How can a binder grip a helical surface where oily side chains lie among charged ones? It has to cover the nonpolar patches without leaving nearby charges stripped of water and unpaired. That is the problem posed by this sigma factor from Neglectibacter timonensis, and the binder here is a nanobody. All structures and binding outcomes below come from computation, not measurement.

The target sequence is MVEKPKTAVLIQAARKGDRQAFTTLIGFYRQTLYATAMAITHNENNAMDAIQDTVLSMWEKLGSLKKPAYFKSWMTRILINRKLQVQVGHPAVENWGFR

The starting nanobody is QVQLQESGGGLVQAGGSLRLSCAASGNTSGFISLGWYRQAPGKERELVASILTDWFIRYADSVKGRFTISRDNAKNTVYLQMNSLKPEDTAVYYCAATTTKSPYSPSGNKGRDIYWGQGTQVTVSS

Folding the sequences together gives this model.
């Protein structure tokens, strides 16, 4: 197997606006995102909403990641916090679909 | 700051195909999500398809299996291939982009911006 690319390199590139680096980086975690979102929402449509919101939030908040080593836990916290906001009828999902 | 230009709409017979294109220009840094929406007369604007990453694509139930969204990152262009068109698909189709500020925004997050194209008419005759 090809060795996994260094996460820190991809994070720094994404922080400079390299969208391909960001897409590659989050792609390593697509299974984690899906499993976590399904465990929280118990509904595939709601899980997909939560994942989409999380990815956009990660792009917005990438500067808040203090160390590259915290990436997975930082990502997971964003997903969990976004799910809580969606559960209380937060309008954050209106940007990706008309409700 | 961002401009979206749709093309490819028109009149087509039921069962036919059209391919919509949407080119994004201007400051595209932070471009995360591109999609297609449509609005028929007397109805609310609805999501047709969106693409967030190559592995994360969403479709409205009414178009699954008939429409395909794709993206050319080098050209900042999104496409909607519409096959097996029905009169119910008649609408103005809008391209939309969801953007954010740079990941290194020192002033914090001001939320997300949605940019809309001018729309392109698709008319499907029976």
């Amino acid at each position: 197997m090809v060795e996994k690319p260094k996460t820190a390199v991809l994070i720094q590139a994404a922080r400079k606006g390299d969208r391909q680096a960001f897409t590659t980086l989050i792609g390593f975690y697509r299974q984690t995102l899906y499993a976590t979102a399904m465990a929280i929402t118990h509904n595939e449509n709601n899980a997909m909403d939560a994942i989409q919101d999380t990815v956009l939030s990660m792009w917005e908040k990438l500067g808040s990641l203090k160390k590259p080593a915290y990436f997975k836990s930082w990502m997971t916290r964003i997903l969990i916090n976004r799910k809580l906001q969606v559960q209380v009828g937060h309008p954050a999902v209106e940007n990706w679909g008309f409700r | 700051q961002v401009q979206l230009q749709e093309s490819g709409g028109g009149l087509v017979q039921a069962g036919g195909s059209l391919r919509l294109s949407c080119a994004a220009s201007g400051n595209t840094s932070g471009f995360i999500s591109l999609g297609w929406y449509r609005q028929a007369p007397g109805k609310e604007r609805e999501l047709v398809a969106s693409i967030l990453t190559d592995w994360f694509i969403r479709y409205a139930d009414s178009v699954k299996g008939r429409f395909t969204i794709s993206r050319d990152n080098a050209k900042n262009t999104v496409y909607l291939q519409m096959n097996s068109l029905k009169p119910e698909d008649t609408a103005v189709y809008y391209c939309a982009a969801t953007t954010t500020k740079s990941p290194y925004s020192p002033s914090g997050n001001k939320g997300r911006d949605i940019y809309w194209g001018q729309g392109t008419q698709v008319t499907v005759s029976s």

Numbering runs sequentially along each chain, not by an antibody scheme. Each design is compared with the baseline, the best design so far. Replacements are always in the binder.

In the binder's CDR3 loop, Y104 rests against target R15. Does Y104G leave binding better or worse?

Neither; predicted binding is about equal. Glycine only grazes target E60 and G63, while binder T98 and I114 pick up target W96. The tyrosine's contact seems dispensable.

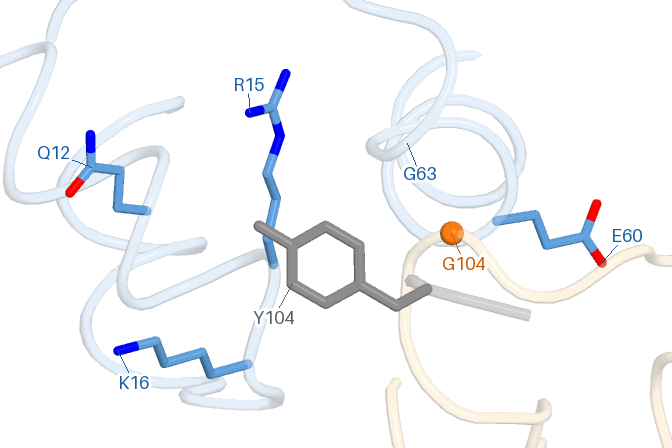
Y104G near target R15, E60 and G63, with the old side chain in gray, the new residue in orange and target residues in blue. Dashes in these pictures mark polar contacts in a single prediction; only those that persist from model to model count as bonds in the text.

Binder F31, in CDR1, lies against target R19 and hydrogen-bonds to it through the backbone, while L52, in CDR2, touches target Q52 and V55. After F31Y and L52Q, does the binder attach better?

No, it is predicted to attach less well. The pose shifts and the tyrosine hardly reaches R19. The new glutamine keeps leucine's neighbors and bonds to the backbone of target Q52. A polar amide beside V55 may be costly, but either replacement could be responsible.

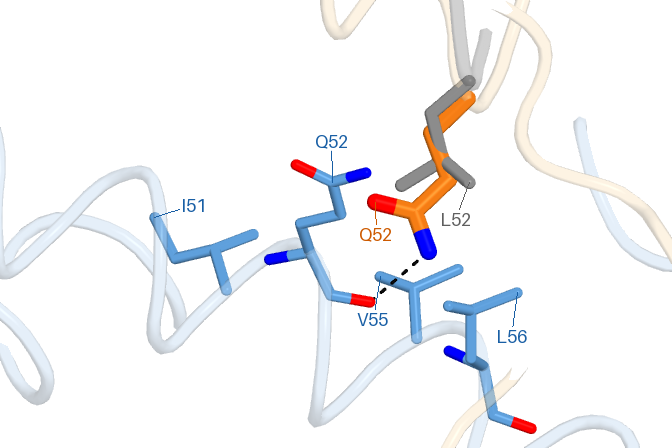
L52Q with target I51, Q52, V55 and L56.

Binder F56, in CDR2, covers target M48, I51 and Q52, and I114, in CDR3, just brushes target N95. Is the design with F56Y and I114L a poorer binder?

Yes, it is predicted to be poorer. No reliable pose emerges, so contacts cannot explain why. A hydroxyl might sit badly on that largely nonpolar patch, though the replacements are not tested separately.

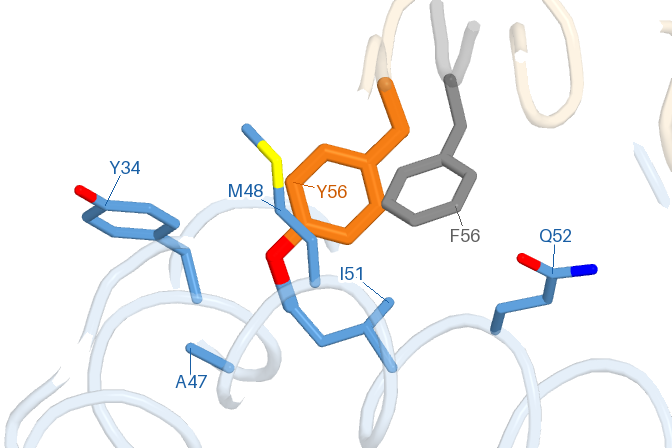
F56Y with target M48, I51 and Q52.

Binder N109, in CDR3, has no lasting contact with the target. Could N109V boost binding?

No, predicted binding stays level. The pose shifts and valine skims target R82, probably too lightly to matter.

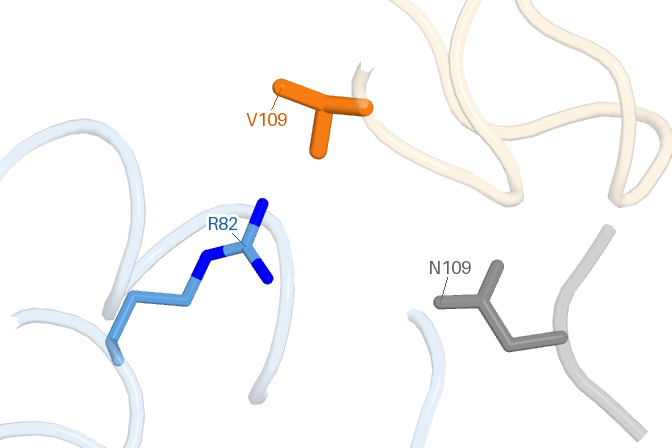
N109V near target R82, with the old binder laid onto the new pose.

Binder I114 still only brushes target N95. Does I114V alone tend to improve or spoil binding?

It seems to do neither in the prediction. The pose moves and valine finds no steady partner, suggesting that isoleucine contributes little here.

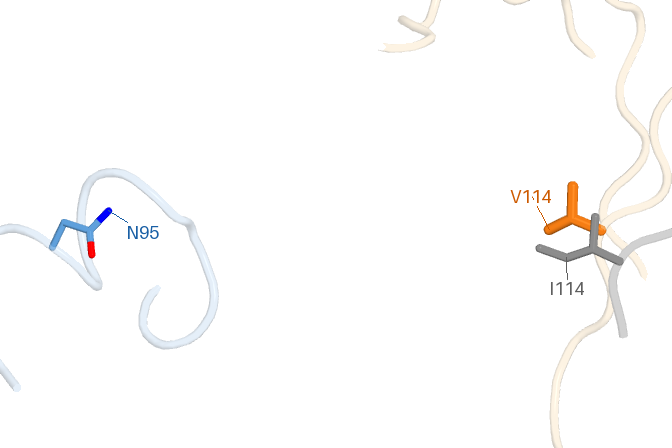
I114V near target N95.

Binder R58, in CDR2, forms a salt bridge with target D49 and a hydrogen bond with target Q52, while Y104 leans on target R15. Do R58E and Y104Q leave binding better or worse?

Worse, by prediction, and the pose is too uncertain to read. Since position 104 tolerates glycine, suspicion falls on the glutamate, which would face D49 with a like charge.

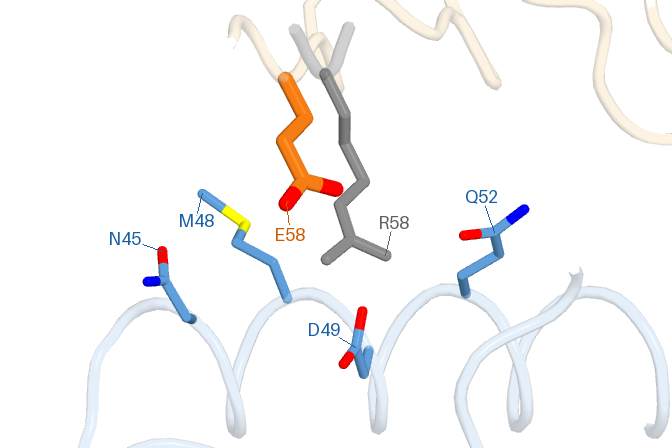
R58E with target N45, M48, D49 and Q52.

Binder F31 meets target R19 through packing and a backbone hydrogen bond. After F31W, does the binder attach better?

No, it is expected to attach about as before. Tryptophan scarcely touches R19, so phenylalanine's hold there appears not to be decisive.

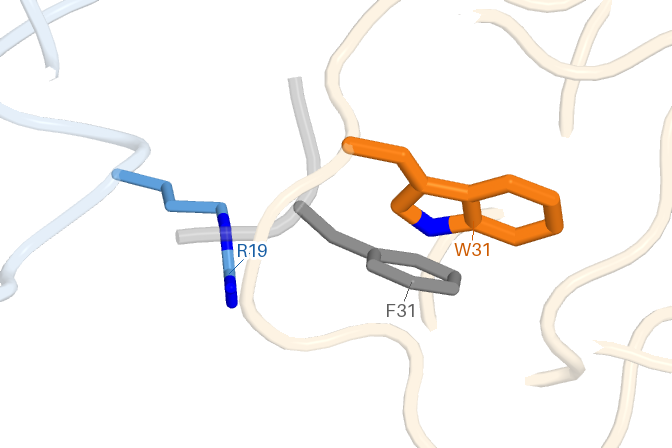
F31W beside target R19.

Binder I32, in CDR1, sits against target L56 and W59, and T53, in CDR2, against target T23. Is the design with I32M and T53L a poorer binder?

No, it is predicted to be a better one, and it becomes the baseline. In a shifted pose, methionine keeps L56 and W59 and adds target R19 and F22, while leucine reaches target F22, I26 and V55. Binder W55 also bonds to the backbone of target T23. Fuller coverage of the nonpolar surface is the likely reason, though neither replacement can be credited alone.

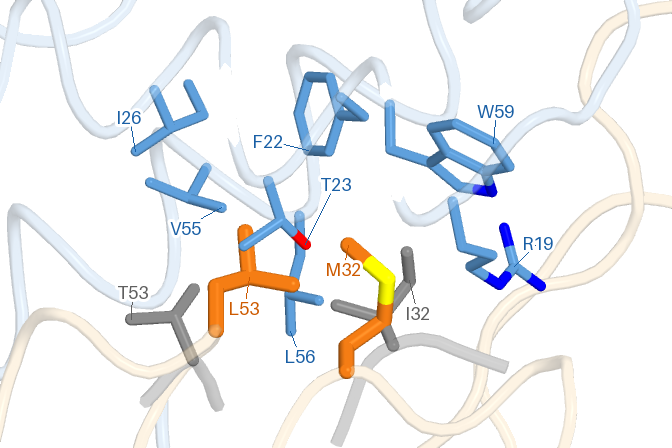
I32M and T53L with target R19, F22, I26, V55, L56 and W59.

Binder F56 now spans target I26, R30, L33, M48 and I51, and P103, in CDR3, touches target W59. Could F56L with P103L boost binding?

No, the pair is predicted to reduce it. Leucine 56 touches target M48, I51 and Q52, while leucine 103 barely meets target K61. As the pose shifts, binder M32 loses target R19 and W59, and binder L53 loses target F22. Losing proline's rigidity may unsettle the fit, but the two effects cannot be separated.

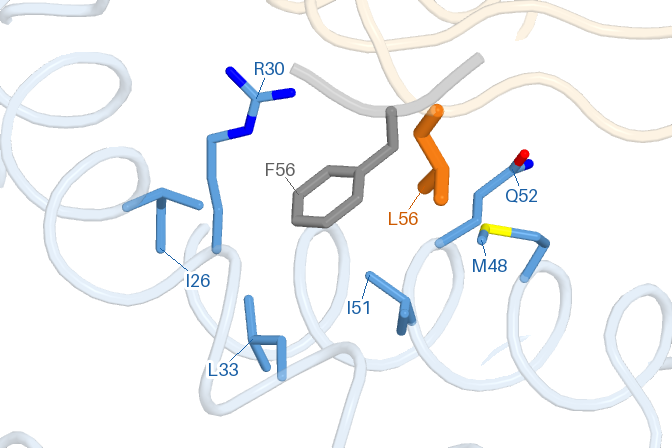
F56L with target I26, R30, M48, I51 and Q52.

Binder R112, in CDR3, forms a salt bridge with target E60, hydrogen-bonds to target S57 and lies along target L56 and W96. Does R112M tend to improve or spoil binding?

Neither, in the model. Methionine keeps L56 and W96 but gives up the polar bonds. Those bonds may barely repay the cost of taking arginine out of water.

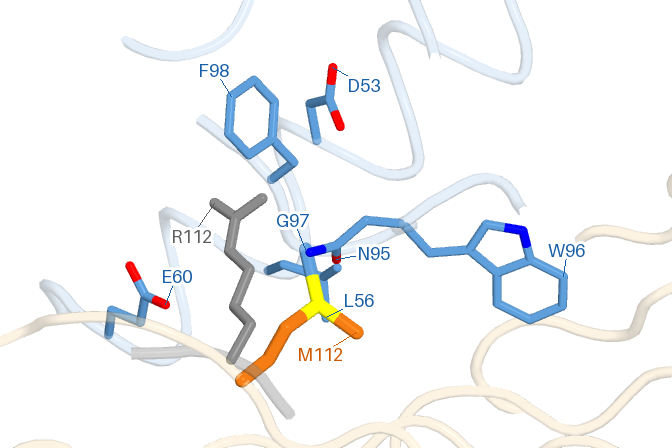
R112M with target L56, E60 and W96.

In CDR3, binder T98 rests on target W96, which binder I114 only grazes. Do T98N and I114M leave binding better or worse?

Neither; computed binding is about equal. Asparagine lightly touches target Q52, L56 and F98, and methionine skims target G97. Some contacts with target R19 disappear without evident cost, and both positions seem peripheral.

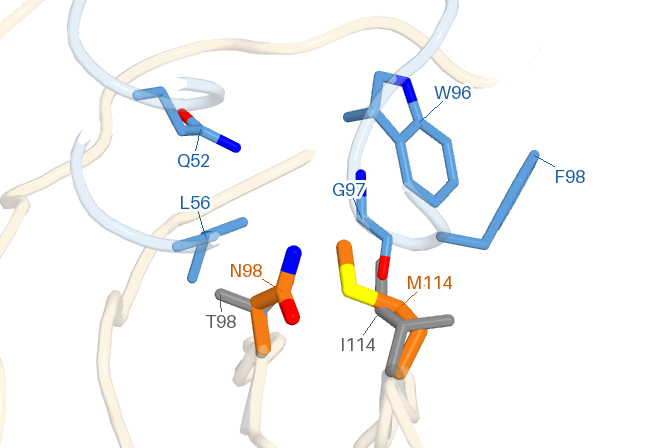
T98N and I114M near target Q52, L56, W96, G97 and F98.

Binder R58 lies on target M48 and pairs with target D49, while I114 is at the edge of target W96. After R58W and I114T, does the binder attach better?

No, it is predicted to attach less well, and in a different pose. Tryptophan lies against target R30, M48 and I51, and threonine has no stable contact. Because position 114 has tolerated other replacements, the lost salt bridge is the likelier cause.

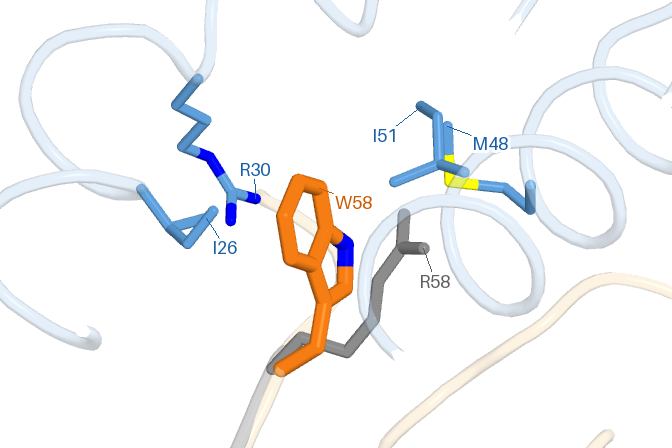
R58W with target R30, M48 and I51, the old binder laid onto the new pose.

Binder L53 nestles against target F22, I26 and V55, and P103 against target W59. Is the design with L53D and P103M a poorer binder?

Yes, it is predicted to be far poorer. The pose shifts, aspartate hydrogen-bonds to target T23, and methionine hardly touches target E60. Binder M32 also loses target R19, F22 and L56. A charge probably suits leucine's oily site badly, although removing the proline may contribute.

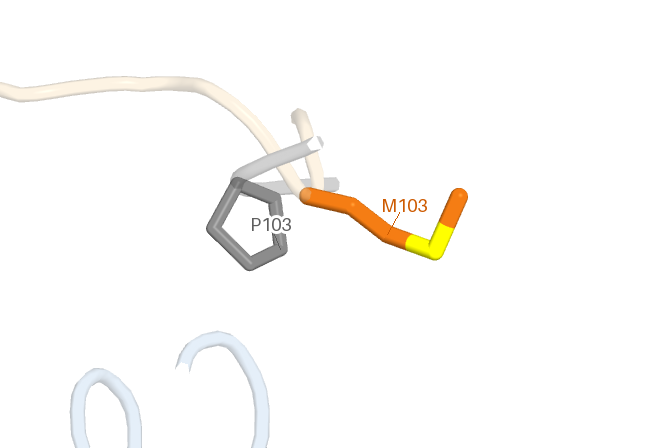
P103M, with the old binder laid onto the new pose and no target residue close enough to draw.

Binder R58 contacts target M48 and D49, whereas S105, in CDR3, has no steady partner. Could R58K with S105L boost binding?

Yes, the prediction is a boost, and this design becomes the baseline. Lysine preserves the D49 salt bridge and the M48 contact and also reaches target N45. Leucine stays clear of the target. Lysine may fit this spot better, but an indirect effect of leucine on its loop cannot be excluded.

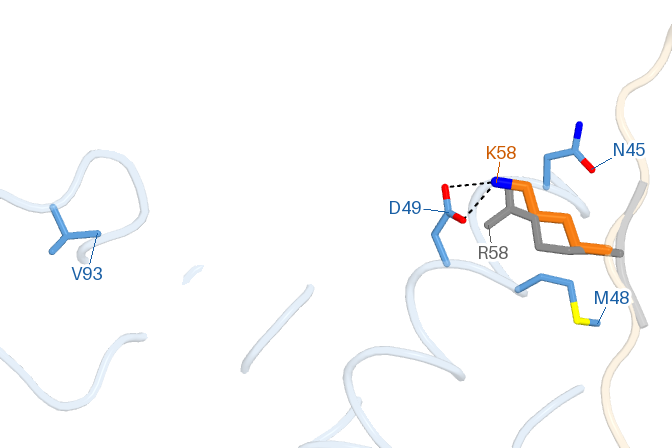
R58K with target N45, M48 and D49.

Binder K58 now lies against target N45 and M48 and pairs with target D49. Does K58G tend to improve or spoil binding?

It is predicted to spoil binding badly. Glycine holds none of these contacts, the pose shifts, and binder D61 loses its hydrogen bond to target N45. This lone replacement suggests that the long, positive side chain is an anchor, though glycine's flexibility may add to the loss.

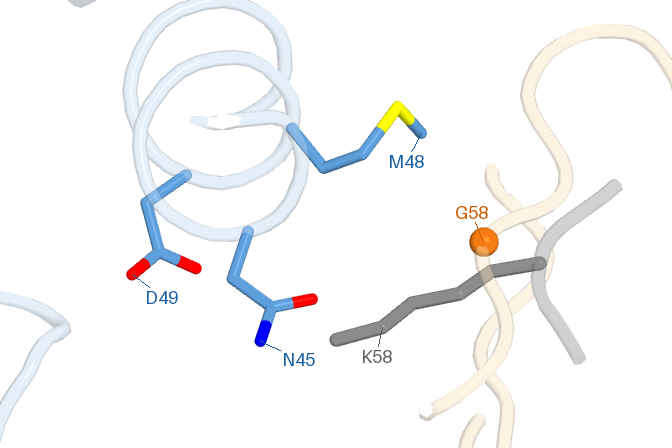
K58G with target N45, M48 and D49.

Binder F56 stretches across target I26, R30, L33, M48 and I51. Does F56I leave binding better or worse?

Better, by prediction, and it is carried forward. Isoleucine touches target I51 and Q52, with a backbone hydrogen bond to Q52. The pose shifts, bringing binder F31 against target R19 and F22 as binder M32 leaves target F22 and L56. Its compact, branched shape may let the loops seat better. Smaller size is not a proven explanation, since leucine here fared worse in an earlier baseline, albeit alongside P103L.

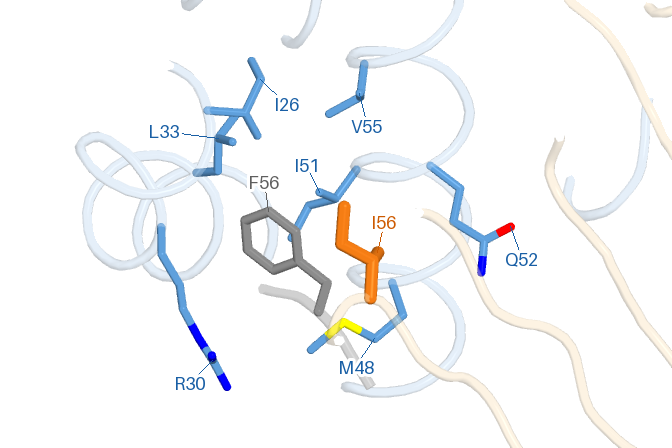
F56I with target I26, R30, M48, I51 and Q52.

The best design overall carries I32M, T53L, F56I, R58K and S105L. It is predicted to bind far better than the starting nanobody, with a confidently modelled interface.

Its sequence is QVQLQESGGGLVQAGGSLRLSCAASGNTSGFMSLGWYRQAPGKERELVASILLDWIIKYADSVKGRFTISRDNAKNTVYLQMNSLKPEDTAVYYCAATTTKSPYLPSGNKGRDIYWGQGTQVTVSS

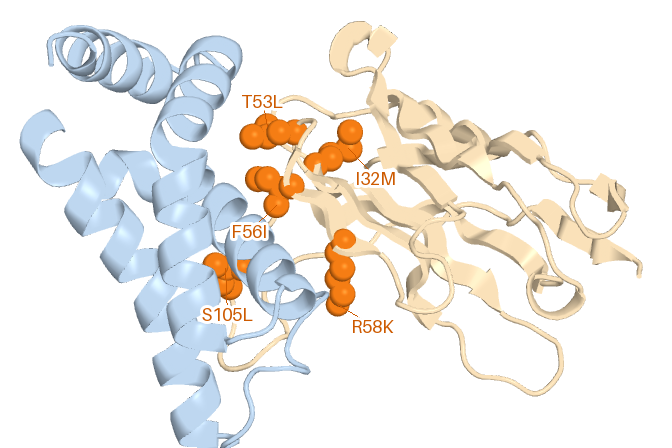
The final complex, with the target pale blue, the binder pale orange and side chains that differ from the start as orange spheres.

So what does this target want from a binder?

The predictions favor nonpolar cover for its helices, supplied largely by CDR2. Binder L52 lies on target V55 and L56, binder L53 on target T23 and I26, binder W55 on target R30, and binder I56 on target I51. Binder F31 and T100 cover target W59. Methionine at binder position 32 is favored as part of a pair, though it is not a main contact in the final pose.

Beside this surface, the predictions favor a positive side chain at binder position 58 to meet target D49. Binder S33, S50 and I56 hydrogen-bond to target Q52, and the CDR1 backbone holds target R19. Binder R112 pairs with target D53 and E60, although methionine served about as well in an earlier baseline.

The predictions argue most directly against stripping away the side chain at binder position 58. Evidence from paired replacements also disfavors an acidic or aromatic residue there, glutamine at 52, aspartate at 53, tyrosine or leucine at 56, and loss of the proline at 103. Binder positions 104, 109 and 114 appear to offer little gain.